# Side-chain swaps in a nanobody against procollagen C-endopeptidase enhancer 2

The target was procollagen C-endopeptidase enhancer 2 from a ray-finned fish, possibly a single domain of it. The site spanned several strands and their neighboring loops. The binder was a 116-residue nanobody, numbered sequentially along its chain, as was the target.

Target sequence: MMFSVSLCLRPVFLCGGEHVAESGFIASEGFPSHYKPNSKCTWYITVPEGNVVMLSFRIFDLEADPQCRYDFLEVYNGHAHTSQRLGRFCGTFRPGALISTSNKMMVEMVSDSETTGRGFIVAFSAGKPHVDGTARKP

Starting nanobody: EVKLVESGGGLVQPGGSLRLSCAASGSTLILIYMGWYRQTPGKQRDLVADISSDGKPKYGDSVKGRFTISRDNTKNTVYLQMNSLKPEDTAVYYCYGLSSEYEDYWGQGTQVTVSS

Modelled complex:
């Protein structure tokens, strides 16, 4: 029964934080466990200067809503809420690749008190800047 | 290295059924999720269904009640039983796996065509 032993697993991923690295992962608190309701978590990503931040989602499962009013993930082209919003996402449709124009990006997840999903996990990495900052590097 | 090999796609009439299989070969690491996404030309891949290593399934809204996902951890294989197929189910179906190191793996895709 070793494989089925109930480990007291603590969440590997915490609610928000600063991530200063060439690459890594950001995930909803407690991933792969369902995310908590009534939560607001903000992740600040910084990659080495001269590069852009590239996001590639592995899993995405937030409670669906036509306007993503209740549970959503927002991505910003910088570390401030005044930065350009790159997108607002919910549901199970995996967001496409997201690329910043600088070495900074912000990810924010909000949930309400209703049914929750599995959350998300996304890889971030430093990428070479493109001419207009919108092309995804294969 | 993990490789995902799909089988079972093809041409079927509306209302028909198909069963997709996807076997993971290479490393013996248990994938924490296995499942399928589908893609039509010019669109992003949409989740069809996936299933965790402990057997908990998740389905896309458009396939609930018609498709059933299952996995056999001893064979590192995931299955998708597709019933009551509709023309809008026509797509390339890609096997997907997520490792415990959070690396994703994709199969080559198998065409499913539902034609009246």

All structures and binding outcomes here were computed, and none was measured. In each round, a script made one or two swaps in the current lead, the best nanobody so far.

## Round 1: phenylalanine in place of Leu29, isoleucine in place of Leu98

This variant's affinity was estimated to be far lower than that of the starting design, which remained the current lead. The binder's Leu29, in CDR1, had made no steady contact, while Leu98, in CDR3, had rested against the target's Arg58 and Ile59. Isoleucine branches nearer the backbone and may have fitted poorly, but the variant could not be placed reliably, and neither swap could be singled out.

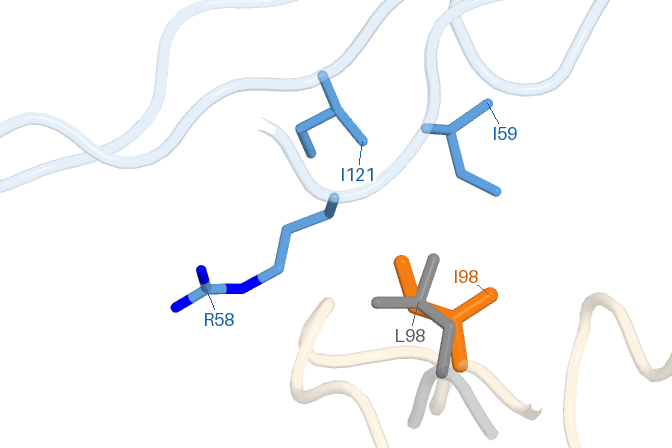
Isoleucine in place of Leu98 near target Arg58, Ile59 and Ile121, with the old side chain gray, the new one orange and the target blue. Each close-up shows one of several predicted models, with close polar atoms joined by dashes; some don't hold up in repeat predictions, and the text doesn't count them.

## Round 2: arginine in place of Tyr102

With arginine here, binding probably deteriorated sharply. The binder's Tyr102, in CDR3, had lain against the target's Phe13, Phe25 and Ile121, with a backbone hydrogen bond to target Arg58. No dependable pose emerged for the variant. A charged side chain presumably suited this hydrophobic patch poorly.

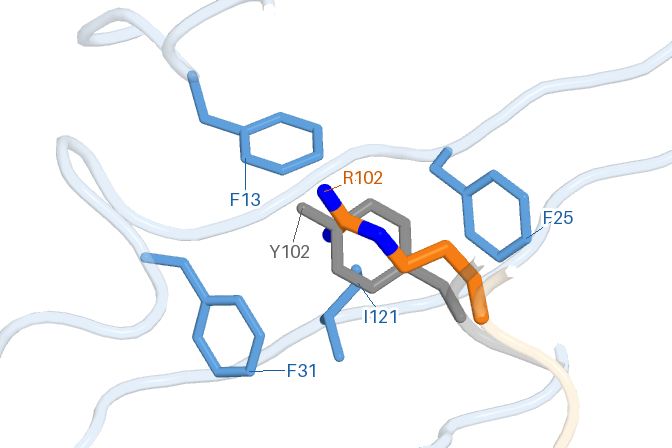
Arginine in place of Tyr102, with target Phe13, Phe25, Phe31 and Ile121.

## Round 3: methionine in place of Lys58

This swap likely made the nanobody a much tighter binder, and the variant became the current lead. Its CDR2 residue Lys58 had formed a salt bridge with target Asp61 and leaned on target Arg118. Methionine gave up the bridge but lay against the target's His34, Gly117 and Arg118.

Nearby, the binder's Ser52 met target Pro32, and its Lys56 gained a backbone hydrogen bond to target Arg118. This wider settling of CDR2 may have outweighed two apparent costs: binder Asp50 now sat near the like-charged target Asp61, and binder Tyr96 left target Arg94.

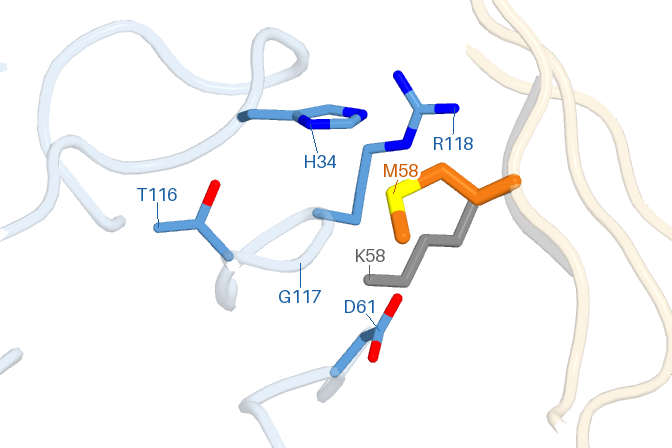
Methionine in place of Lys58, with the old binder laid onto the new pose near target His34, Asp61, Gly117 and Arg118.

## Round 4: phenylalanine in place of Tyr102

The variant's estimated affinity was close to that of the current lead, so the swap was not kept. Phenylalanine preserved tyrosine's packing and backbone hydrogen bond and also touched target Pro11. The aromatic ring therefore seemed to matter more than the hydroxyl.

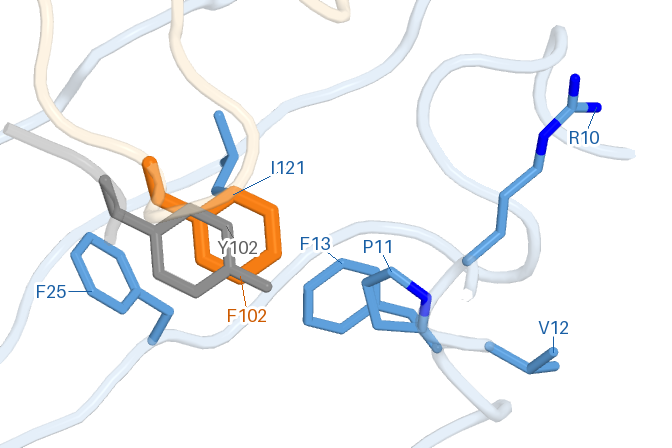
Phenylalanine in place of Tyr102, with target Pro11, Phe13, Phe25 and Ile121.

## Round 5: asparagine in place of Tyr96

Binding probably weakened greatly. The binder's Tyr96, in CDR3, had hydrogen-bonded to the backbone of target Arg58 and packed against target Ile59. Asparagine bonded to target Arg94 instead, and the pose shifted. Binder Tyr102 picked up target Phe31, but the recent Ser52 and Lys56 contacts vanished, as did binder Gln44's contact with target Phe93. Tyrosine's reach may have helped hold the nanobody in position.

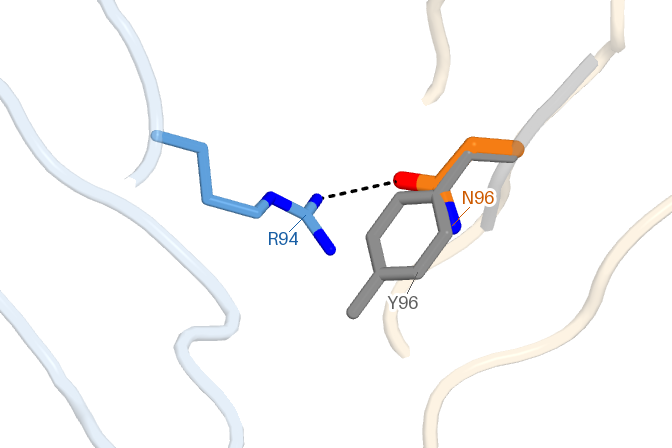
Asparagine in place of Tyr96, with the old binder laid onto the new pose near target Arg94.

## Round 6: isoleucine in place of Ser52, glutamate in place of Ser100

Together these swaps likely made a tighter binder, and both entered the current lead. In CDR2, serine had touched target Pro32, whereas isoleucine also reached target Arg118. In CDR3, Ser100's backbone hydrogen bond to target Arg10 disappeared, and glutamate found no steady partner. Extra nonpolar packing at position 52 was a plausible cause, though the swaps were not tested separately.

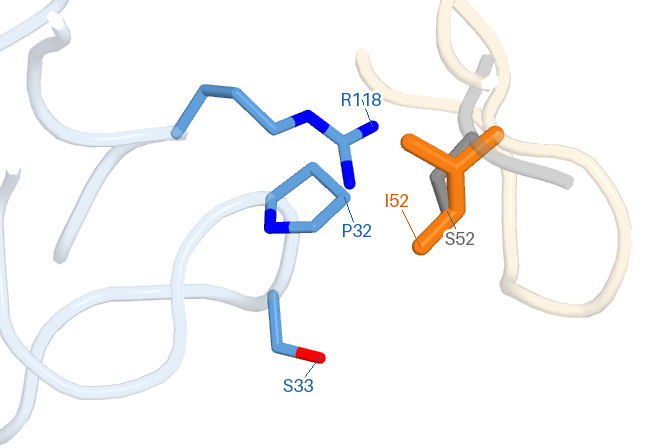
Isoleucine in place of Ser52, with target Pro32, Ser33 and Arg118.

## Round 7: glutamate in place of Tyr33, aspartate in place of Leu98

Estimated affinity fell far below that of the current lead. The binder's Tyr33, in CDR1, had packed against the target's Ile59 and Arg118, and its Leu98 against the target's Phe31, Arg58 and Ile59. The variant's position was too uncertain to read contacts from. Burying carboxylates beside nonpolar groups is costly, which may explain the loss despite the nearby arginines.

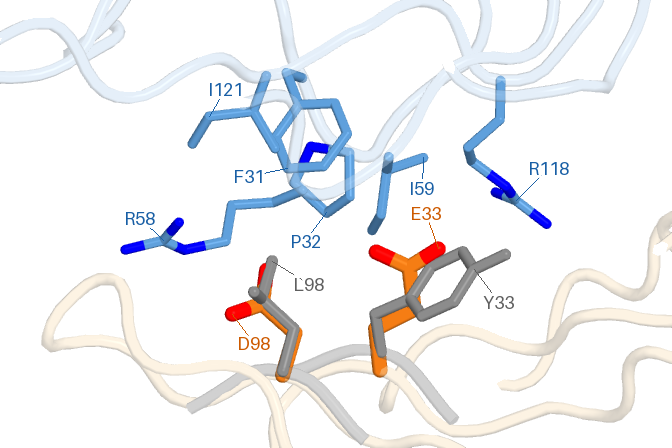
Glutamate in place of Tyr33 and aspartate in place of Leu98, laid onto the earlier pose near target Phe31, Arg58, Ile59 and Arg118.

## Round 8: methionine in place of Tyr33, asparagine in place of Tyr96

For this variant, binding probably deteriorated severely. Both tyrosines had rested on target Ile59. In a shifted pose, methionine met target Pro32 and asparagine hydrogen-bonded to target Arg118. Some new contacts formed, but the binder's framework residues Tyr37, Gln44 and Asp46 lost their packing on the target's Arg94 and Phe93. Asparagine had already fared badly alone, so methionine's share was unclear.

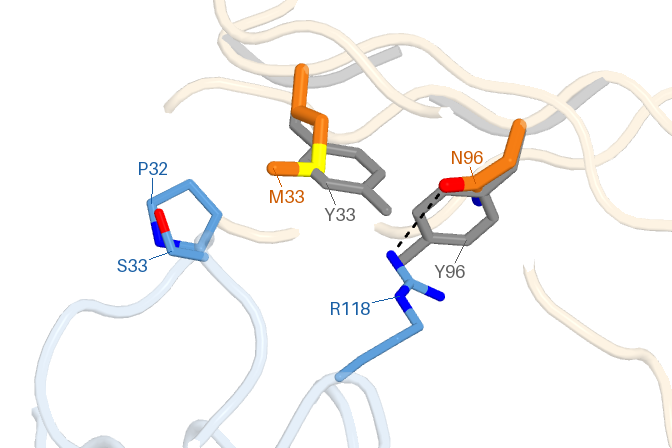
Methionine in place of Tyr33 and asparagine in place of Tyr96, with the old binder laid onto the new pose near target Pro32 and Arg118.

## Round 9: glycine in place of Asp50, glycine in place of Tyr102

These swaps likely made a much looser binder. Removing Asp50 from CDR2 relieved its closeness to target Asp61 but sacrificed a salt bridge with target Arg118. Glycine at position 102 left the hydrophobic patch and only grazed the target's Arg58 and Ile59. The nanobody adopted a different pose, perhaps because it had lost anchors in both loops.

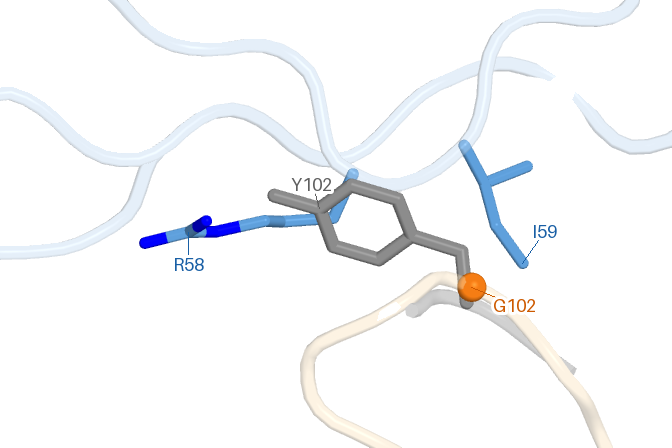
Glycine in place of Tyr102, with the old binder laid onto the new pose near target Arg58 and Ile59.

## Round 10: aspartate in place of Ile51, threonine in place of Asp104

The variant's affinity was estimated to be much lower than the current lead's. Ile51, in CDR2, had only brushed target Arg118, and aspartate made no lasting contact. In CDR3, threonine lay against target Arg58 as Asp104 had. Binder Ile32 gained target Arg10, but binder Tyr37 and Trp106 came away from target Arg94. Losing a negative charge near the arginines, or unsettling CDR2 with a new one, could each have contributed.

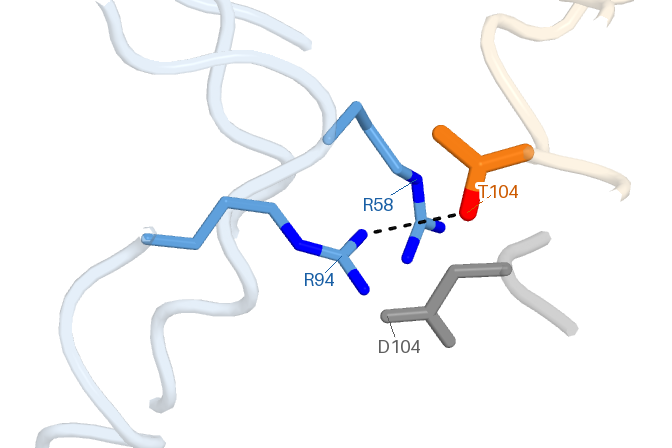
Threonine in place of Asp104, with target Arg58 and Arg94.

## Round 11: aspartate in place of Tyr33

Binding probably became far weaker, although the contacts looked favorable. Aspartate still touched target Ile59 and replaced tyrosine's packing on target Arg118 with a salt bridge. Binder Asp104 also paired with target Arg94, and binder Asp50 no longer crowded target Asp61. These changes did not explain the result, but the ring's broad surface may have been worth more than the added charge pairs.

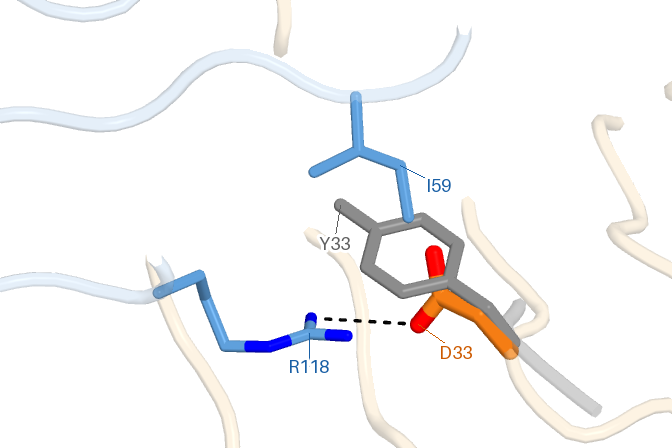
Aspartate in place of Tyr33, with target Ile59 and Arg118.

## Round 12: valine in place of Ile51, isoleucine in place of Leu98

This pair likely loosened binding greatly. Valine, like Ile51, hardly met target Arg118. Isoleucine at position 98 kept target Ile59 but lost leucine's contacts with the target's Phe31 and Arg58, and binder Tyr37 left target Arg94. As in round 1, leucine's shape may have mattered, though again a second swap clouded the reading.

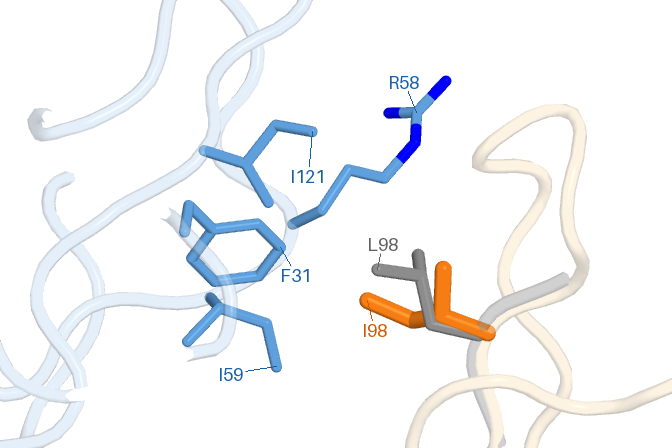
Isoleucine in place of Leu98, with target Phe31, Arg58, Ile59 and Ile121.

## Round 13: valine in place of Ile51, arginine in place of Asp104

Estimated affinity was far below the current lead's. Ile51 had been marginal to the interface, while Asp104 had lain against target Arg58. No trustworthy pose was obtained. Repulsion between the new arginine and the target's arginines was plausible, but the valine could not be ruled out.

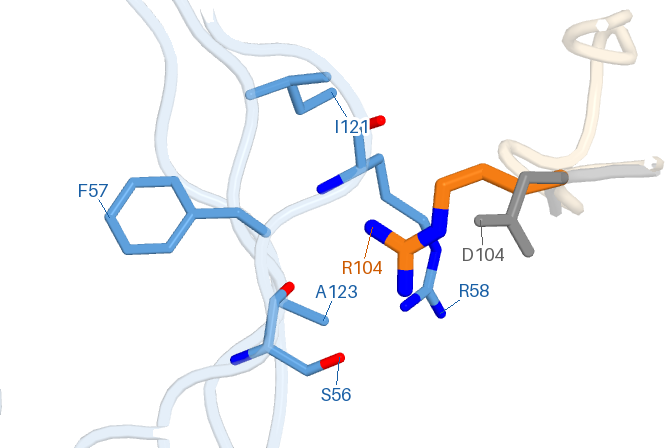
Arginine in place of Asp104, laid onto the earlier pose near target Phe57, Arg58 and Ile121.

## Round 14: leucine in place of Ile52, lysine in place of Met58

Binding probably improved, and this variant became the current lead. Leucine kept isoleucine's contacts with the target's Pro32 and Arg118. Lysine lost methionine's contact with target Gly117 but retained His34 and Arg118 and restored the salt bridge to target Asp61. Binder Tyr37 gained a hydrogen bond to target Arg94, and binder Tyr96 packed there again. On target Arg118, packing by binder Asp50 replaced that by Tyr33.

Since this reversed round 3, the preferred residue at position 58 apparently depended on its surroundings. A larger neighbor at position 52 may have let lysine combine packing with charge pairing.

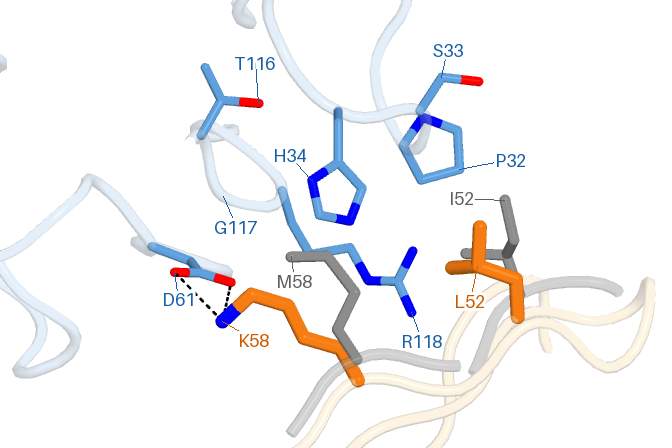
Leucine in place of Ile52 and lysine in place of Met58, with target Pro32, His34, Asp61 and Arg118.

## Round 15: threonine in place of Leu52, aspartate in place of Glu103

These swaps likely left binding neither tighter nor looser, and they were not kept. Threonine maintained leucine's contacts with the target's Pro32 and Arg118, and binder Tyr33 returned to that arginine. In CDR3, the shorter aspartate lost Glu103's salt bridge with target Arg58. That bridge seemed dispensable, unless the other changes offset its loss.

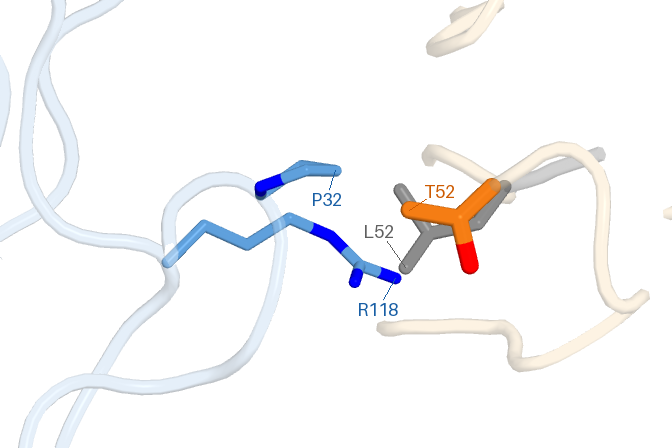
Threonine in place of Leu52, with target Pro32 and Arg118.

## Round 16: histidine in place of Leu52

This variant's affinity was estimated to be far lower than the current lead's. Histidine kept leucine's contact with target Pro32 but lost target Arg118, and binder Lys58 came off target His34. A rigid, polar ring may have fitted poorly where branched side chains had been accommodated.

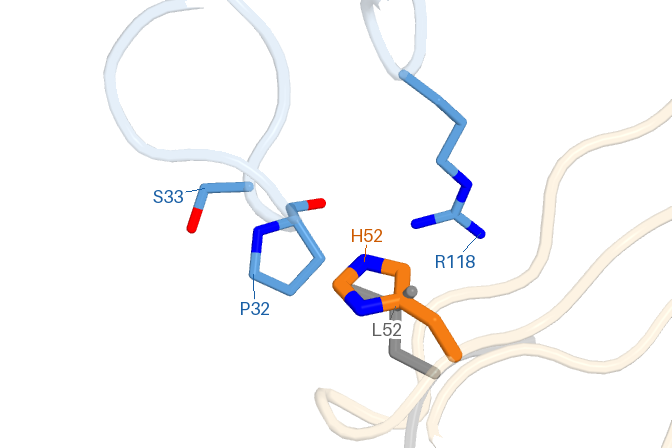
Histidine in place of Leu52, with target Pro32, Ser33 and Arg118.

## The final design

The round 14 variant was the best overall, with a confidently modelled interface and predicted binding far stronger than at the start. Because position 58 had returned to lysine, it differed only by leucine in place of Ser52 and glutamate in place of Ser100.

Final nanobody: EVKLVESGGGLVQPGGSLRLSCAASGSTLILIYMGWYRQTPGKQRDLVADILSDGKPKYGDSVKGRFTISRDNTKNTVYLQMNSLKPEDTAVYYCYGLSEEYEDYWGQGTQVTVSS

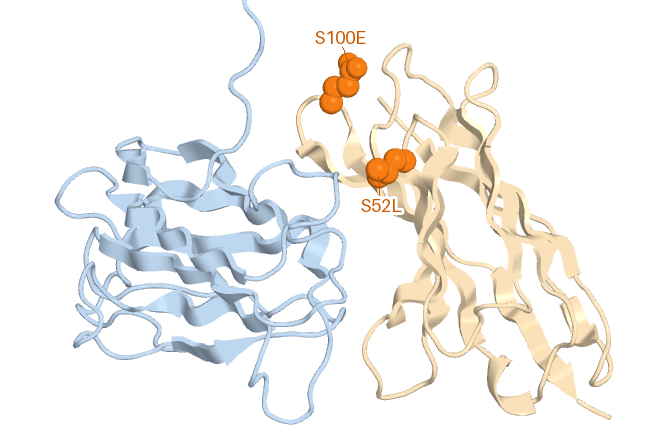
The final complex, with the target pale blue, the binder pale orange and the side chains that differ from the start as orange spheres.

## What the target wants from a binder

The predictions favored an aromatic ring, tyrosine or phenylalanine, at binder position 102 against the target's Phe13, Phe25 and Ile121. Around target Ile59, they favored keeping binder Tyr33, Tyr96 and Leu98, although position 98 was never changed alone.

In CDR2, the models preferred leucine or another branched side chain at position 52, against the target's Pro32 and Arg118. Position 58 needed a long side chain reaching target His34, and lysine, paired with target Asp61, was favored alongside Leu52. The best design also retained Asp50 and Asp104 beside the target's Arg118 and Arg58, and its framework contacts along target Thr92 to Arg94.

The predictions argued against arginine at binder position 102, aspartate at 33, asparagine at 96 and histidine at 52. Changes at 51, 98 and 104 looked risky on the evidence of paired swaps. Despite the site's arginines, trading an aromatic ring for a salt bridge was not favored.